The binder covers a patch of Imm6, an immunity protein from Bacillales, where an acidic loop lies beside helices bearing both oily and polar side chains.

Target sequence: MSNINKLSSDTQVVFLLILSSKIIDIISTSDGYQEAKEALEVCWKWVENKNVSGDSIYEYLDNGDETGLLIQMQYEKDEQKVNVWNCVIDAIAFTNWKAYQNDGEKYLPAPIEAVDEDLINHFITSFNLVDSSDALIIERVENYLLTNFPSSNSSLIVKSEIMKAIFE

The starting design is a 73-residue helical minibinder: SAIKAFRELHDSFKEYAKENGMDFELSKKQMKEAEEIIEKEGLKTEQELHRLFRMFLSLEEMQLFMGYLRDNN

Modelled complex:
Amino acid sequence: MSNINKLSSDTQVVFLLILSSKIIDIISTSDGYQEAKEALEVCWKWVENKNVSGDSIYEYLDNGDETGLLIQMQYEKDEQKVNVWNCVIDAIAFTNWKAYQNDGEKYLPAPIEAVDEDLINHFITSFNLVDSSDALIIERVENYLLTNFPSSNSSLIVKSEIMKAIFE
Amino acid sequence: SAIKAFRELHDSFKEYAKENGMDFELSKKQMKEAEEIIEKEGLKTEQELHRLFRMFLSLEEMQLFMGYLRDNN
Repeated sequence: MSNINKLSSDTQVVFLLILSSKIIDIISTSDGYQEAKEALEVCWKWVENKNVSGDSIYEYLDNGDETGLLIQMQYEKDEQKVNVWNCVIDAIAFTNWKAYQNDGEKYLPAPIEAVDEDLINHFITSFNLVDSSDALIIERVENYLLTNFPSSNSSLIVKSEIMKAIFE
Repeated sequence: SAIKAFRELHDSFKEYAKENGMDFELSKKQMKEAEEIIEKEGLKTEQELHRLFRMFLSLEEMQLFMGYLRDNN
């Protein structure tokens, strides 16, 4: 079945970010696209450098003005694009969960506090609804990460190198 | 009052959630905690009450609540 459980926490984040980055441009005409893309870039910065706080990631999902991604996604009317939004939100929320754990925070927003590894399964379900033309992409990404980022190594995570290796 | 507005928000969202297939309700402990926060912090505005309410929601409940805000805006 899935080898996701063999990946480290950071590599599980990378798995979600790789696949989200693949499909996010499908919502390029939607309101909120630029903010969603920026949020993914902030998540990449976090996993690469651990230099972003959990709170700063969360502000993309829900901010004080009720204009964050969680409300913006509700205005999406196209069913295929909804599945893309679900993937992007899951990736951001999972990254946010790991970021709060890394910060050592005992108190986090309830939506993130409730997150667990099952969110990855929810992501995969949504991802498979977006595009089934590359049926092996999930397995290919899993195998790439198991090979190049085994938990016994401290390999450097670099978005551009990873994306090039998988998609070019 | 702010507490009455918060309870009305809760009841309204509970009905919305039921219509959308989710059986949602704050526990008695959560409601008491929310009411204590409202009094201690002097919360008054709709935005403050929405923010407090969101503090008790899972990610799935939060996404549904955002749909509620969209539909009641």

All structures and binding outcomes here are predicted by computer, and none is measured in a laboratory.

## Mutant 1

Q: Binder S58, in a loop, grazes target A110, P111 and A114, while M66, in helix 4, rests against target D62, L70, I71 and Q74. What do S58->V and M66->A do?

A: The mutant ranks far lower than the starting design and has no reliable pose. Alanine probably leaves a gap where methionine fills the interface, though S58->V may share the blame.

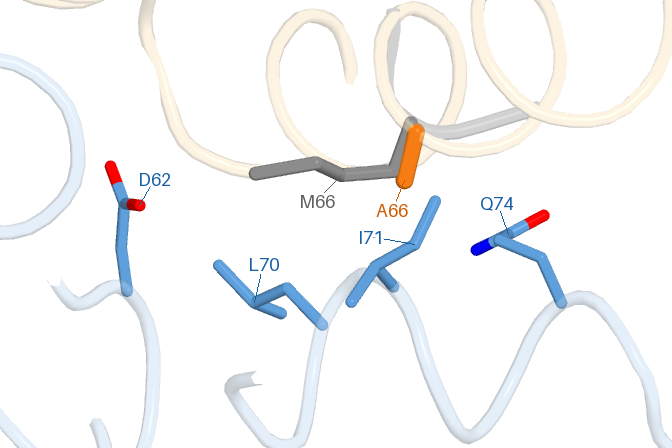
M66->A is laid onto the earlier pose beside target D62, L70, I71 and Q74, with the old side chain gray, the new one orange and target residues blue. Only one of the repeated predictions is pictured each time, with dashes for its possible hydrogen bonds; the text counts only contacts that most of the models share.

## Mutant 2

Q: In binder helix 3, Q47 hydrogen-bonds to the backbone of target G64, and F56 brushes target A110. How do Q47->N and F56->V fare?

A: They score about level with the start, which stays the best design so far. N47 only skims G64, and V56 still brushes A110. Neither the hydrogen bond nor the ring seems essential.

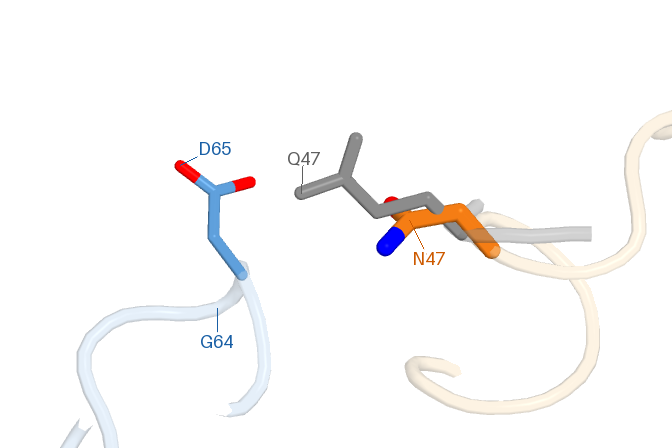
Q47->N is shown with target G64 and D65.

## Mutant 3

Q: Binder Q47 bonds to target G64, and nearby H50 hydrogen-bonds to target E66. What follows from Q47->K and H50->E?

A: This pair ranks lower. Binder K47 forms a salt bridge with target E66, and binder R51 gains one with target D65, but E50 puts a negative charge near E66. That repulsion plausibly outweighs the gains.

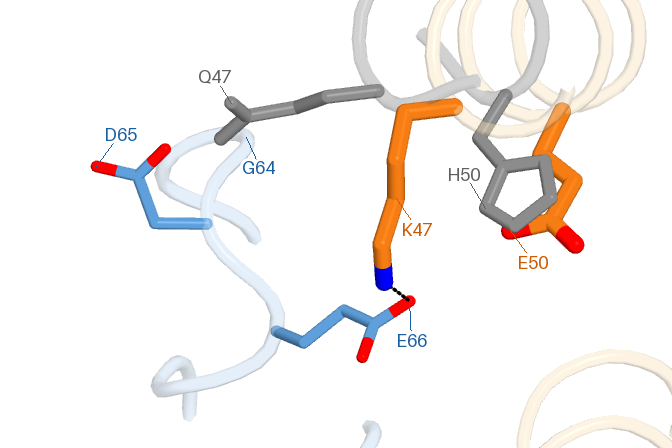
Q47->K and H50->E appear with target G64, D65 and E66.

## Mutant 4

Q: Binder E46, in helix 3, has no lasting target contact, and Q63, in helix 4, hydrogen-bonds through its backbone to target Q74. What about E46->P with Q63->Y?

A: The mutant scores above the start and becomes the best design so far, so both edits carry forward. Y63 nestles against target M73, I89, D90 and H122, hydrogen-bonding to the D90 side chain and the backbones of N86 and D90. Tyrosine offers both a broad ring and a polar tip, which makes it the likelier cause, since P46 makes no steady contact.

The pose also shifts. Binder R54, M66 and L69 gain packing against target I71, M73 and Q74, respectively. Binder H50 loses its bond to E66, while M62 leaves target P111 and R70 leaves target Y75.

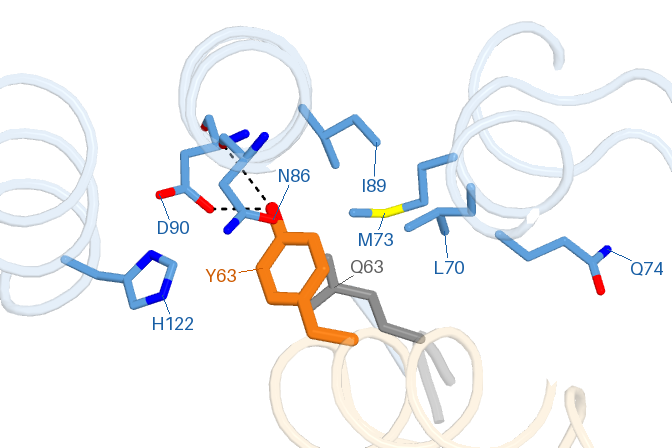
Q63->Y is shown among target M73, N86, I89, D90 and H122.

## Mutant 5

Q: Binder Q47 now just grazes target E66. Binder R70, in helix 4, leans on target Q74 and hydrogen-bonds to the backbones of M73, Q74 and E76. How do Q47->R and R70->H compare?

A: They score far below the best design so far, with no dependable pose. Histidine probably lacks the reach for arginine's backbone bonds, although the edits are not separated.

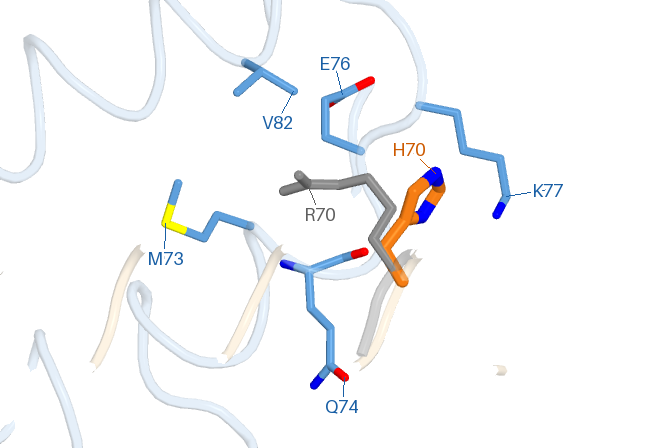
R70->H is overlaid on the earlier pose near target M73, Q74 and E76.

## Mutant 6

Q: Binder L59, in helix 4, packs against target P111 and L119 and shares a backbone hydrogen bond with P111. Binder M66 contacts target L70, I71, M73 and Q74. What happens with L59->E and M66->L?

A: The design ranks much lower, and its placement is uncertain. Glutamate would push a charge into an oily patch, and branched leucine may fit poorly where flexible methionine lies. Either could be responsible.

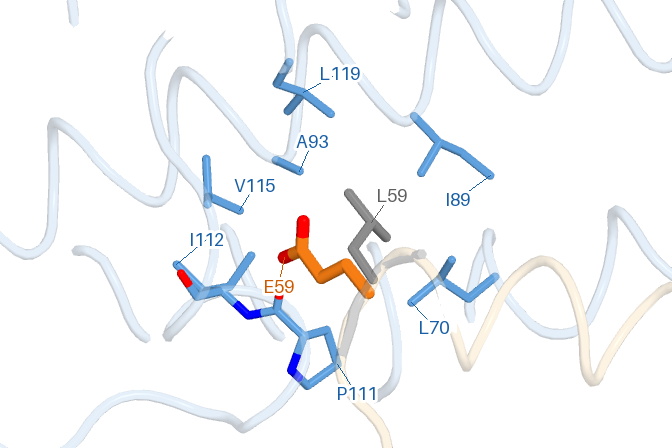
L59->E is laid onto the earlier pose near target L70, P111 and L119.

## Mutant 7

Q: Binder G67 and Y68, both in helix 4, make no steady target contact. Do G67->L and Y68->F matter?

A: The mutant ranks higher, and both edits are kept in the new best design so far. L67 lightly touches target V82, while F68 has no lasting contact. Binder R70 trades its bonds to the backbones of target M73 and Q74 for a salt bridge with E79. That bridge may help, as may replacing glycine with a residue that favors helices, but neither edit is tested alone.

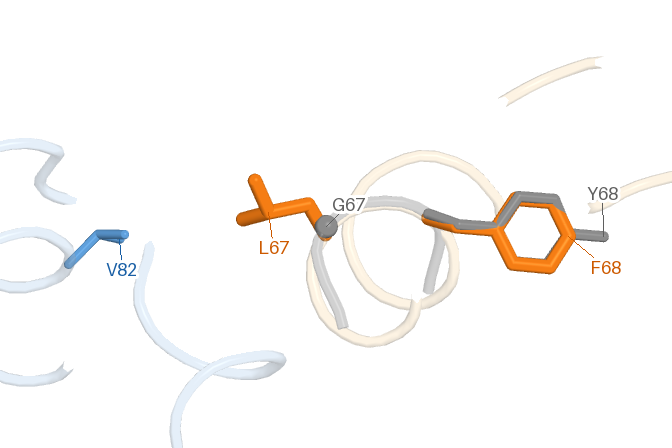
G67->L and Y68->F are shown with target V82.

## Mutant 8

Q: Binder L57, in a loop, skims target A110 and P111. Binder Y63 sits against target M73, I89, D90 and H122 and hydrogen-bonds to D90. Where do L57->Q and Y63->F land?

A: They land far below the best design so far, without a trustworthy pose. Phenylalanine keeps the ring but lacks the hydroxyl, suggesting that bonding to D90 matters. L57->Q could also unsettle the loop.

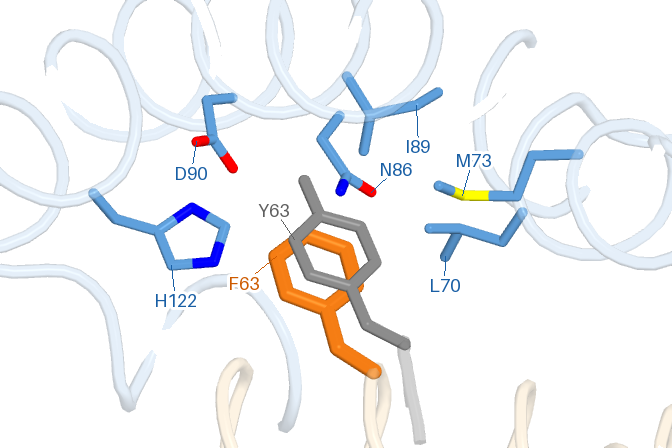
Y63->F appears among target M73, I89, D90 and H122.

## Mutant 9

Q: Neither binder E15, in helix 1, nor F53, in helix 3, touches the target consistently. What comes of E15->A and F53->L?

A: The ranking is essentially unchanged, and the edits are not kept. Both new residues also lack steady contact, which probably explains the tolerance.

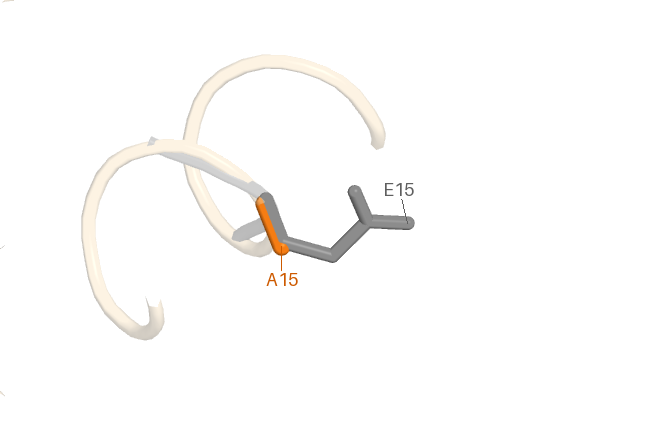
E15->A is shown, with no target residue near enough to draw.

## Mutant 10

Q: Binder R51, in helix 3, lies against target G64. Binder R70 rests on target Q74, bonds to the E76 backbone and pairs with E79. What is the effect of R51->L and R70->E?

A: The mutant scores far lower, and no convincing pose emerges. E70 would face E79 with a like charge, while R51->L removes a positive charge beside the acidic loop. Both plausibly hurt.

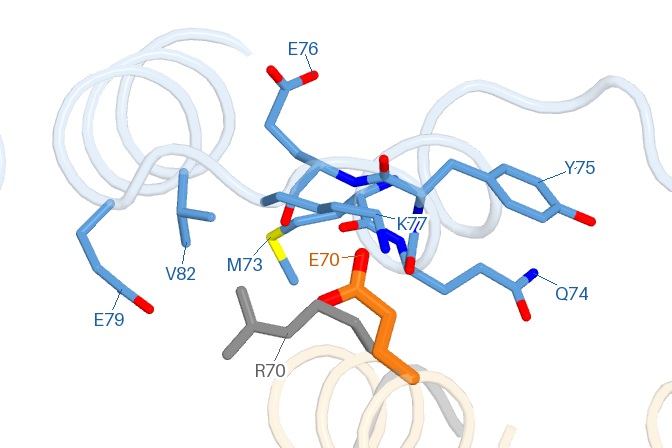
R70->E is overlaid on the earlier pose near target Q74, E76 and E79.

## Mutant 11

Q: Binder L59 covers target P111 and L119, and binder R70 meets target Q74, E76 and E79. How do L59->T and R70->Y perform?

A: Together they rank far lower and leave the pose unresolved. Threonine is smaller and more polar than leucine, and tyrosine cannot form the salt bridge, so both sites may weaken.

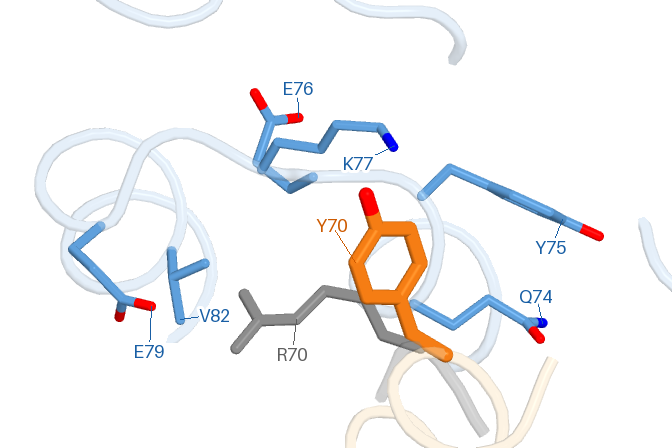
R70->Y is laid onto the earlier pose beside target Q74, E76 and E79.

## Mutant 12

Q: Binder M66 fits against target L70, I71, M73 and Q74, and binder L69, on the same helix, also rests on Q74. What do M66->Y and L69->H bring?

A: The result scores well below the best design so far, a large drop with no reliable pose. Rigid rings may fit badly where the more pliable methionine and leucine sit, though their shares are unknown.

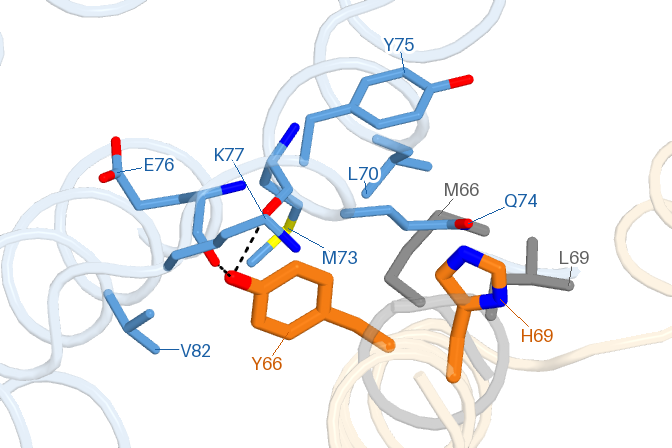
M66->Y and L69->H are shown near target L70, M73 and Q74.

## Mutant 13

Q: Binder F56 brushes target A110, and binder R70 engages target Q74, E76 and E79. What results from F56->A and R70->K?

A: The mutant ranks far lower. A56 still brushes A110. K70 keeps the E76 backbone bond but loses the Q74 packing and E79 bridge, and binder M66 loses its packing against target L70 and I71. Charge alone seems unable to replace arginine's broad, branched tip. Valine is tolerated at 56 in mutant 2, but the smaller alanine could still contribute.

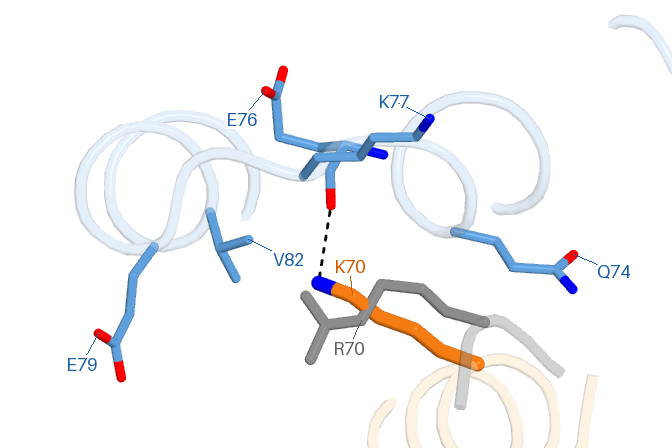
R70->K appears with target Q74, E76 and E79.

## Mutant 14

Q: Binder Q47 grazes target E66. Binder R54, in helix 3, forms salt bridges with target D62 and E66 and lies against I71. How do Q47->N and R54->N turn out?

A: They score far below the best design so far, and the pose is uncertain. Q47->N appears harmless in mutant 2, albeit on the starting design, so suspicion falls on R54->N. Short, neutral asparagine cannot make those bridges.

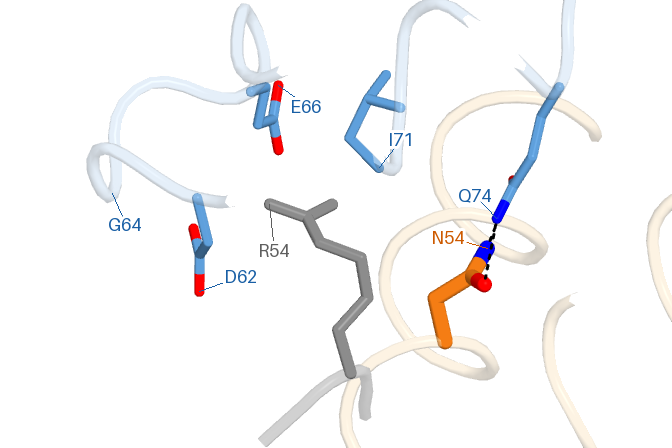
R54->N is shown with target D62, E66 and I71.

## Mutant 15

Q: Binder M55, in helix 3, skims target A110, while binder R70 contacts target Q74, E76 and E79. What happens with M55->L and R70->S?

A: This mutant ranks far lower and yields no dependable pose. Serine lacks arginine's length and charge, the likely problem, though M55->L is not tested separately.

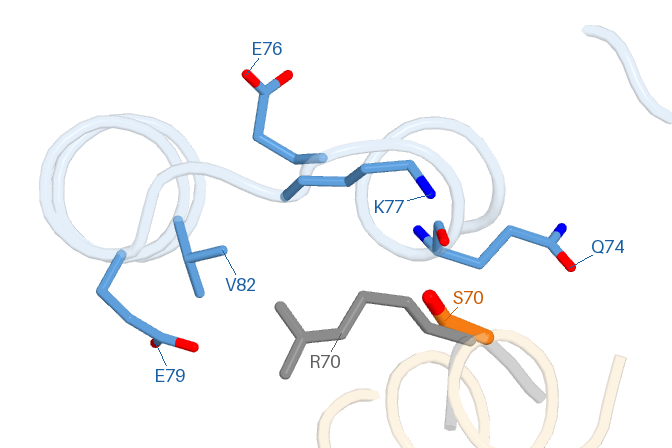
R70->S is overlaid on the earlier pose near target Q74, E76 and E79.

## What the target favors

Mutant 7 is the best overall, carrying E46->P, Q63->Y, G67->L and Y68->F. It ranks far higher than the start and has a confidently predicted interface.

Final sequence: SAIKAFRELHDSFKEYAKENGMDFELSKKQMKEAEEIIEKEGLKTPQELHRLFRMFLSLEEMYLFMLFLRDNN

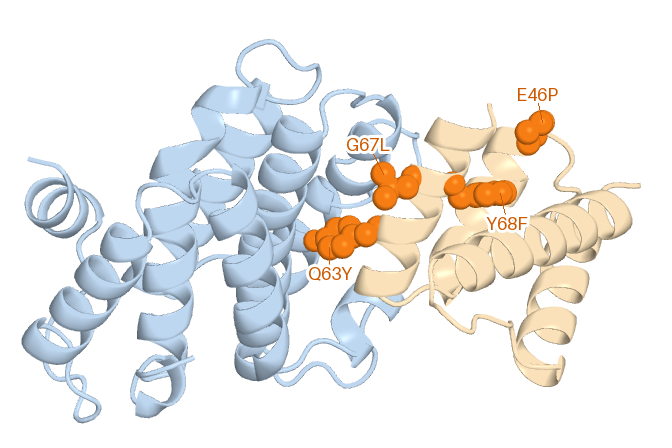
The final complex shows the target in pale blue and the binder in pale orange, with side chains that differ from the start as orange spheres.

The predictions favor a nonpolar core on binder helix 4: leucine at 59 against target P111 and L119, and flexible methionine at 66 against target L70, I71, M73 and Q74. Binder M62 and L69 add packing on target L70 and Q74, respectively. At binder position 63 they favor tyrosine, whose ring meets target M73, I89 and H122 and whose hydroxyl can bond to D90.

Arginines flank this core, with binder R54 bridging target D62 and E66, and binder R70 reaching target Q74, E76 and E79. Binder R51 rests on target G64, while positions 15 and 53 appear more forgiving.

The predictions argue against acidic residues facing the target's acids, polar residues at binder position 59, and replacing Y63, M66 or either flanking arginine, even with a close relative. Because the edits come in pairs, each single-position preference remains an inference.